A surface where a helix lies beside an exposed strand edge asks a binder to pair with backbone groups, cover hydrophobic side chains and accommodate nearby charges all at once. That was the problem posed by this site on an archaeal phosphopantetheine adenylyltransferase, an enzyme of coenzyme A biosynthesis.

Target sequence: MEHKYRKVAIGGTFDPFHRGHRALIDAAFSIGDEVLIGLSSDELAQRMGKSPDRSFEERACDLLEYLESKYRDRIYAIYKLEDPFGPLAQDPSIEALVVSPETEGRGSAANAARKSRGLSEVDVVRIDFVLAEDGEPISSRRIRKGEIDKEGRML

Starting minibinder, 63 residues: MIVRVRVRFSDGREKLMRLDDDEFHEYSIELLRGGPIVEFDNPYLSEKTVPEGYVQVEVEVER

Folding the sequences together gives this model.
Amino acid sequence: MEHKYRKVAIGGTFDPFHRGHRALIDAAFSIGDEVLIGLSSDELAQRMGKSPDRSFEERACDLLEYLESKYRDRIYAIYKLEDPFGPLAQDPSIEALVVSPETEGRGSAANAARKSRGLSEVDVVRIDFVLAEDGEPISSRRIRKGEIDKEGRML
Amino acid sequence: MIVRVRVRFSDGREKLMRLDDDEFHEYSIELLRGGPIVEFDNPYLSEKTVPEGYVQVEVEVER
């Protein structure tokens, strides 16, 4: 099956793993033949001001479980992300980056880094907010505070 | 569920395993901890050398 892009990137901390993250992954697979997924190391997450409850290994387990359940037939790669860009700043074969509204600024930063290396820009593809039952966006912050569960149901 | 797994490294080594789901997750996480880009089910790489910085993982469900 051929999609609009040959290789599509996404990335994040993915903790807690929630319906918004699944939508991001689903969008990437809907437009790309191959999907490259950057999973933040514990150190990078801390440097970025994130406070994941679970280790890199635990977060990787949730991610792999989802990919195996839904995308076992597809081609994807996972990379331990030690800096904000990883392969996104270096790999000319990446054609698009899928972002959420919260991470949209990552696209312009990535394209600036790519330009400095003589690489083509990636298309920045934004998904819509995934909404909780109260009509407000699902976010890791809200889940950690006990406002909603990972599916966006009110607690 | 049992999967047959062929892992190819950039130095030309290969490893063949039969793993259940838990073993497969554990092994995949170990590869990721090492730092390479871990590529899953890429038939186009089976005839090529594995690039530096990559590990190729071919997975076939056995039942």
């Amino acid at each position: 099956m051929e999609h609009k892009y040959r290789k599509v990137a996404i990335g994040g901390t993915f903790d807690p793993f929630h319906r918004g993250h699944r939508a991001l992954i689903d969008a990437a697979f809907s437009i790309g033949d191959e999907v490259l997924i950057g999973l933040s190391s514990d150190e990078l997450a801390q440097r970025m001001g994130k406070s994941p409850d679970r280790s890199f290994e635990e977060r990787a387990c949730d991610l792999l479980e989802y990919l195996e359940s839904k995308y076992r037939d597809r081609i994807y790669a996972i990379y331990k992300l030690e800096d904000p860009f990883g392969p996104l700043a270096q790999d000319p074969s990446i054609e698009a980056l899928v972002v959420s509204p919260e991470t949209e600024g990552r696209g312009s930063a990535a394209n600036a880094a790519r330009k400095s290396r003589g690489l083509s820009e990636v298309d920045v593809v934004r998904i819509d907010f995934v909404l909780a039952e109260d009509g407000e966006p699902i976010s890791s912050r809200r889940i950690r505070k006990g406002e909603i569960d990972k599916e966006g149901r009110m607690l | 569920m049992i999967v047959r797994v062929r892992v190819r490294f950039s130095d030309g080594r290969e490893k063949l395993m039969r793993l259940d789901d838990d073993e497969f997750h554990e092994y995949s996480i170990e590869l990721l901890r090492g730092g390479p880009i871990v590529e899953f089910d890429n038939p186009y790489l089976s005839e090529k050398t594995v690039p530096e910085g990559y590990v190729q993982v071919e997975v076939e469900v056995e039942r």

All structures and outcomes here were computed from models of the interface, and none was measured.

At the start, the binder's first helix lay against a target helix, with binder R33 forming a salt bridge to target E57. Its third strand paired with the target's strand edge, through backbone hydrogen bonds from binder V38 and F40 to target I78 and Y76, respectively. This design served as the first lead.

Carrying E to R at position 39 in round 1, the binder was predicted to bind far worse than the starting design. Binder E39 had rested against target A77, near the like charge of target E34. Arginine might have relieved that repulsion, but the model found no reliable placement for the variant, leaving the loss unexplained.

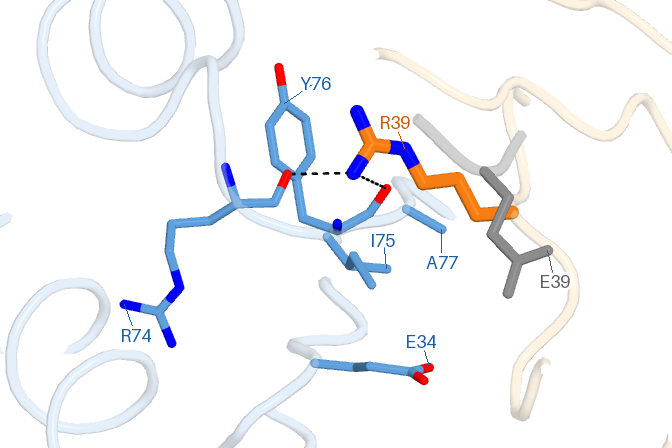
E to R at position 39, with the old side chain gray, the new one orange, and target residues, including E34 and A77, blue. Throughout, dashed lines are the polar contacts of just the one model drawn; the text goes by what most predictions agree on, which may be fewer bonds.

The round 2 variant, L to M at position 32, also bound far worse in the prediction. Binder L32 had touched both target F56 in the helix and I78 in the strand. The new binding geometry was uncertain, but flexible methionine may have filled that junction less snugly than branched leucine.

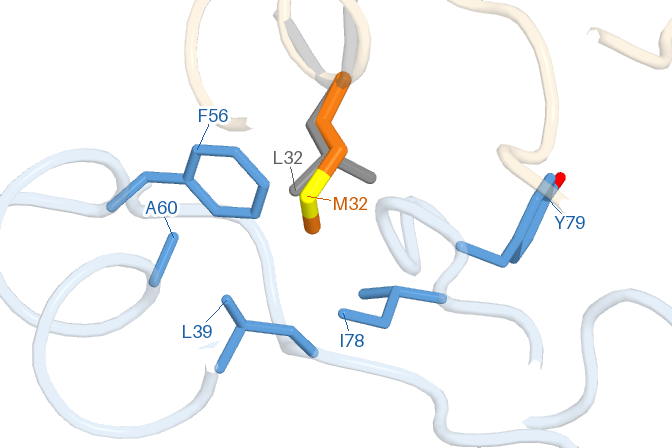
L to M at position 32, overlaid on the earlier pose near target F56 and I78.

According to the prediction for round 3, F to I at position 24 made the binder much worse at holding the target. Binder F24 had lain against target E68. The variant could not be placed with confidence; perhaps isoleucine lacked the ring's reach or suited the helix less well.

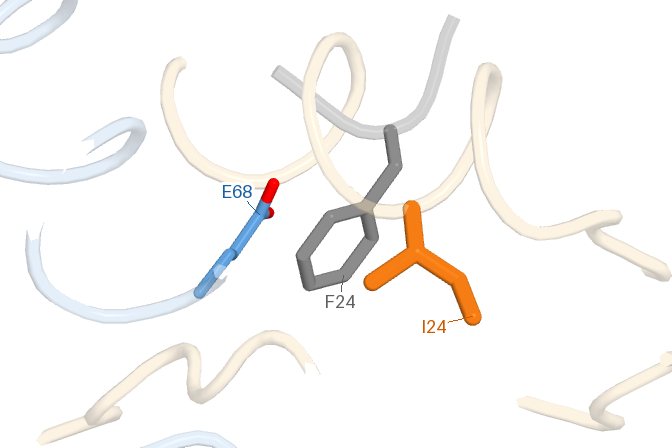
F to I at position 24, overlaid on the earlier pose beside target E68.

In round 4, L to D at position 32 with V to F at position 38 sharply lowered predicted affinity. No dependable complex emerged. Aspartate would have put a charge against hydrophobic target F56 and I78, while phenylalanine might have disturbed the strand pairing at I78. Either could have been responsible.

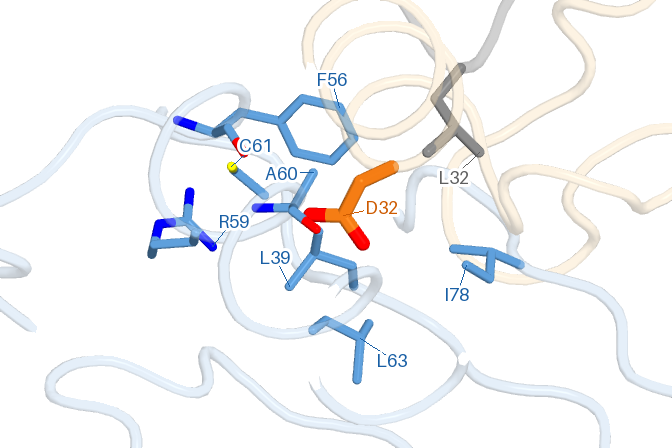
L to D at position 32, overlaid on the earlier pose near target F56, A60 and I78.

For round 5, I to R at position 29 with L to F at position 32, the model expected binding to fall steeply. Binder I29 had contacted target E57 and C61, next to the junction occupied by binder L32. A ring may have crowded that junction, or arginine may have spoiled the helix packing, but the modelled arrangement was too uncertain to say.

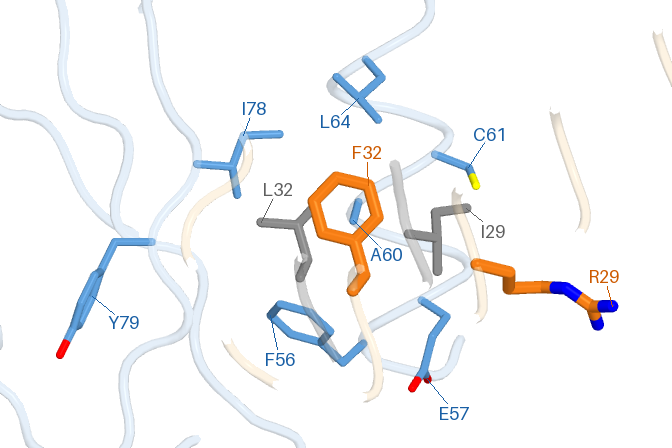
I to R at position 29 and L to F at position 32, near target F56, E57, C61 and I78.

With F to W at position 40 and V to I at position 61 in round 6, the binder was severely impaired in predicted binding. Binder F40 had nestled among target L64, Y76 and I78, while binder V61 met target R72. The variant had no convincing placement. Tryptophan may have been too bulky, although its effect was not isolated.

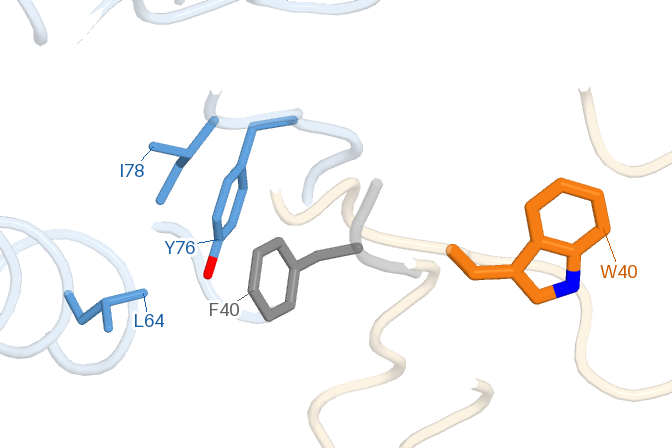
F to W at position 40, overlaid on the earlier pose among target L64, Y76 and I78.

The round 7 variant, F to H at position 40, was modelled to bind far worse. Its contacts could not be assigned reliably, but smaller, more polar histidine was probably a poor match for the hydrophobic patch that phenylalanine had covered. The starting design remained the current lead.

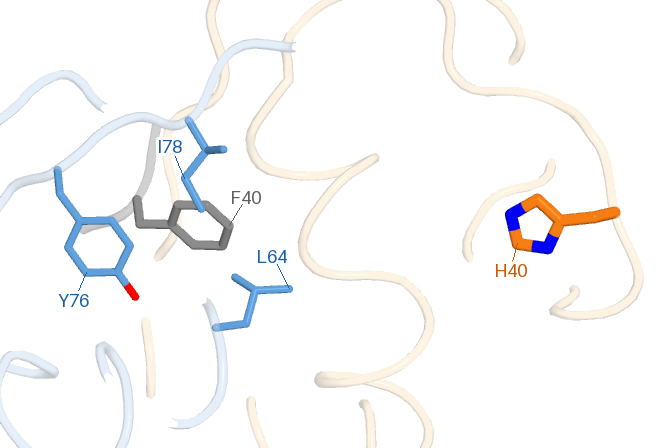
F to H at position 40, overlaid on the earlier pose among target L64, Y76 and I78.

In the round 8 prediction, S to I at position 28 made the binder far better at holding the target. Serine had only grazed target L64, whereas isoleucine packed against it, plausibly burying more hydrophobic surface between the helices. Binder H25 also gained contact with L64 as binder F40 lost it, and binder L32 reached target Y79. This variant became the current lead.

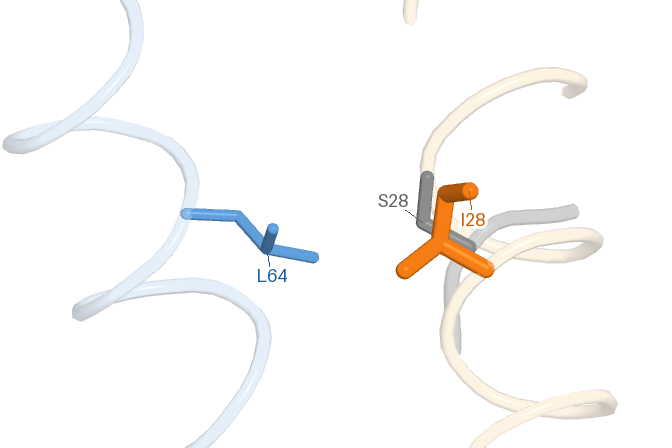
S to I at position 28, beside target L64.

Round 9 repeated L to D at position 32 with V to F at position 38, which greatly lowered computed affinity relative to the current lead. Binder L32 had by then covered target F56, I78 and Y79, and binder V38 still paired with I78. Again the model could not settle on a complex, so binder I28 evidently did not compensate.

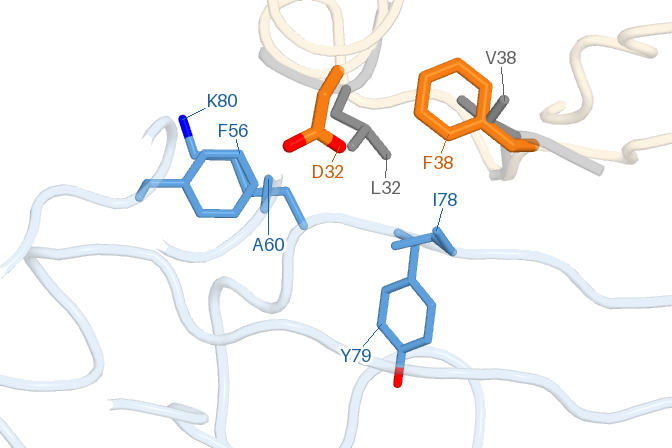
L to D at position 32 and V to F at position 38, overlaid on the earlier pose near target F56, I78 and Y79.

For round 10, E to R at position 39 with D to I at position 41, the model expected binding to rise. Binder R39 replaced a like-charge encounter with a salt bridge to target E34, kept contact with A77 and reached I75. Binder I41 also settled on target I75, which aspartate had merely brushed. Elsewhere, binder F40 regained target L64, and binder H25 lost its packing against target E68 but kept the hydrogen bond.

Both substitutions were carried forward. The same arginine had fared badly in round 1, so its value probably depended on binder I28, I41 or both.

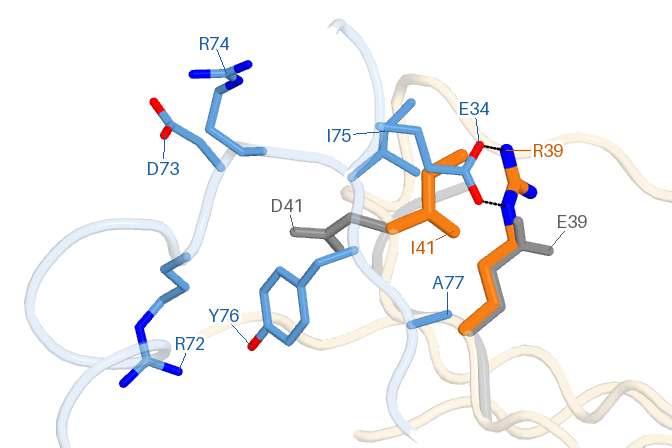
E to R at position 39 and D to I at position 41, near target E34, I75 and A77.

Carrying N to P at position 42 in round 11, the binder improved on the current lead in predicted binding. Asparagine had scarcely reached target D73, while proline lay against both D73 and R74 in a target loop. Its ring may also have stiffened the binder's own loop just past the paired strand. The proline was kept.

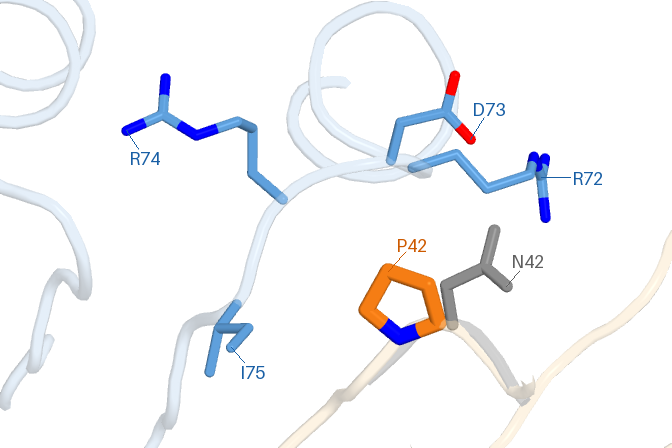
N to P at position 42, near target D73 and R74.

The round 12 variant, I to V at position 37, was predicted to bind about as well as the current lead. In the binder's third strand, isoleucine had touched target Y79 and P87. Valine retained only Y79, suggesting that P87 contributed little. The lead kept its isoleucine.

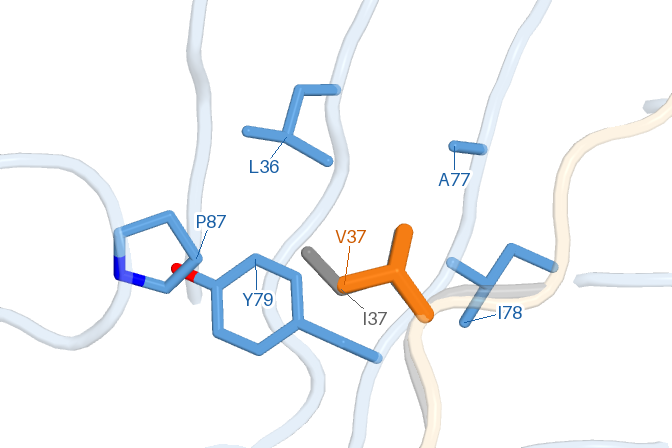
I to V at position 37, near target Y79 and P87.

According to the round 13 prediction, R to F at position 39 made the binder worse at holding the target. Phenylalanine still touched target I75 but lost A77 and the salt bridge to E34, and binder F40 slipped from target L64. This suggested that arginine's charge and reach mattered more than bulk alone, and R39 stayed.

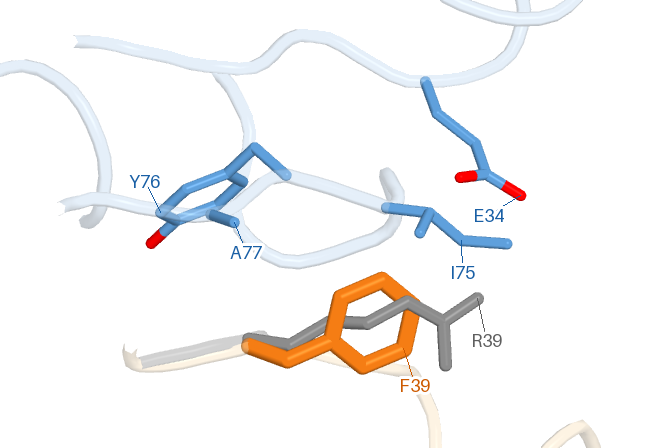
R to F at position 39, near target E34, I75 and A77.

In round 14, H to R at position 25 with I to V at position 41 left predicted affinity about unchanged. Arginine exchanged histidine's hydrogen bond to target E68 for a salt bridge but lost target C61. Valine still covered target I75, and binder I29 picked up target A60. Neither substitution was adopted.

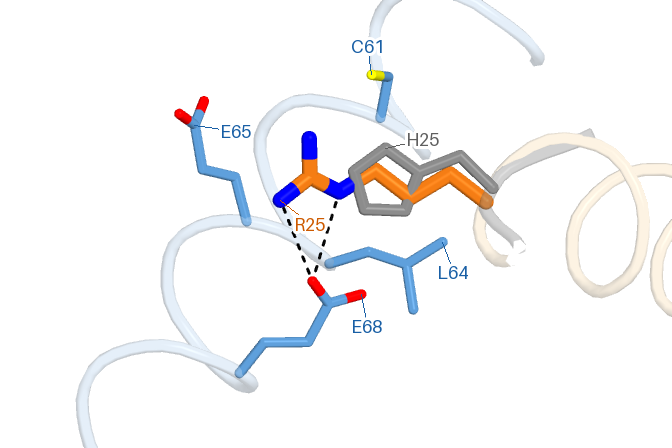
H to R at position 25, near target C61, L64, E65 and E68.

For round 15, I to T at position 37, the model expected binding to hold. Like valine, threonine kept target Y79 and gave up P87, while binder I29 gained target A60. A branched side chain seemed sufficient even with a hydroxyl group. The current lead stood.

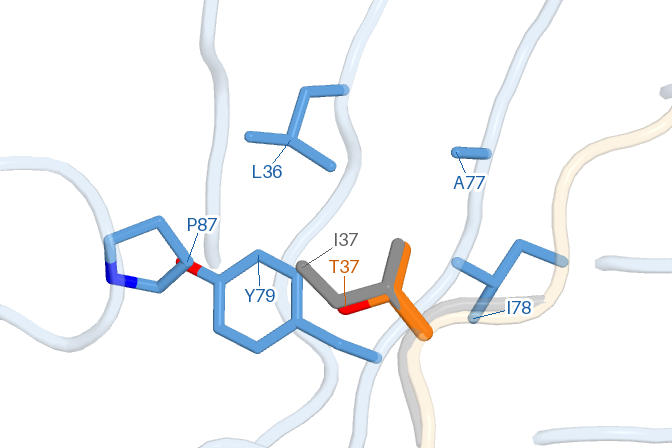
I to T at position 37, near target Y79 and P87.

With H to R at position 25 and Y to R at position 44 in round 16, the binder was essentially unchanged in predicted binding. Binder R25 again formed a salt bridge with target E68. Loop position 44 only skimmed target D73 with either side chain, so it probably had little influence. Neither change was kept.

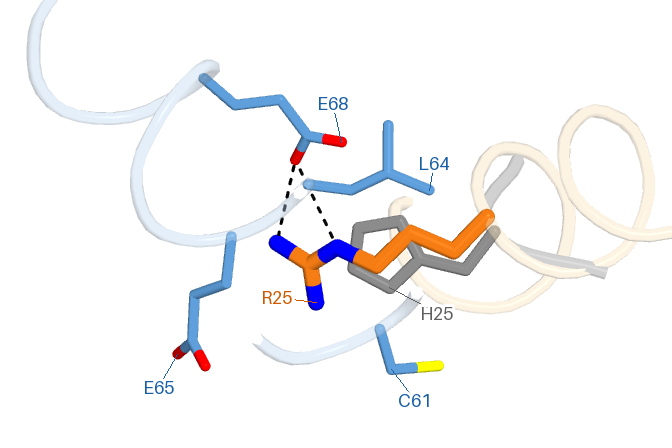
H to R at position 25, with target C61, L64, E65 and E68 alongside.

The round 17 variant, I to S at position 37, was computed to bind worse and was set aside. Serine made only glancing contact with target I78 and Y79 and missed P87, and binder L32 lost Y79 as well. Since threonine had been tolerated, the likelier fault was too little carbon to pack against the tyrosine, rather than the hydroxyl itself.

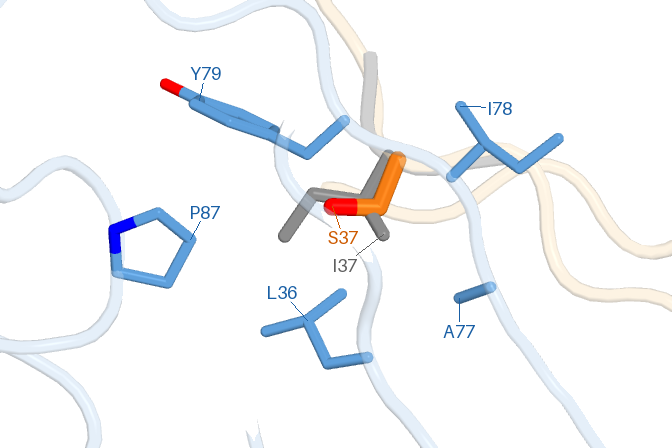
I to S at position 37, near target I78, Y79 and P87.

In the round 18 prediction, H to R at position 25 alone made the binder no better or worse at holding the target. Arginine lay along target L64, E65 and E68, formed the salt bridge to E68 and lost C61, while binder I29 gained target A60. The gains and losses may have cancelled, and histidine stayed.

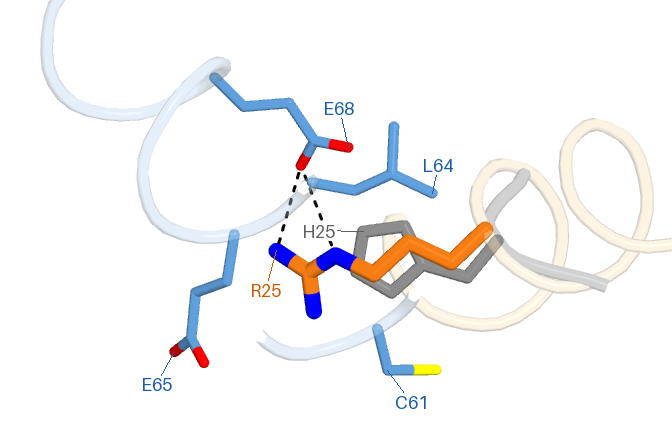
H to R at position 25, shown with target C61, L64, E65 and E68.

The best design overall was the one from round 11, predicted to bind far better than the start. It carried S to I at position 28, E to R at position 39, D to I at position 41 and N to P at position 42.

Final sequence: MIVRVRVRFSDGREKLMRLDDDEFHEYIIELLRGGPIVRFIPPYLSEKTVPEGYVQVEVEVER

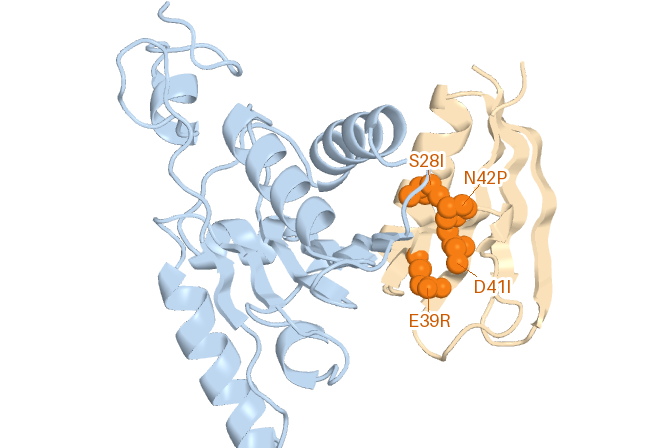
The whole final complex, with the target pale blue, the binder pale orange and the side chains that differ from the start as orange spheres.

The predictions favored a hydrophobic center beside a paired strand: binder I28 on target L64, binder L32 against target F56, I78 and Y79, and binder F40 among target L64, Y76 and I78, with backbone hydrogen bonds from binder positions 38 and 40. Around that center they favored binder F24 against target E68 and binder P42 against the target loop. With I28 in place, they also favored binder R39 facing target E34, together with a branched hydrophobic residue at position 41 on target I75. Binder position 37 accepted isoleucine, valine or threonine, and position 25 accepted histidine or arginine.

The substitutions to avoid, by these predictions, were isoleucine at binder position 24, methionine at 32, serine at 37, phenylalanine at 39 and histidine at 40. Aspartate or phenylalanine at 32 and tryptophan at 40 also looked unfavorable, though each was tried only alongside another change.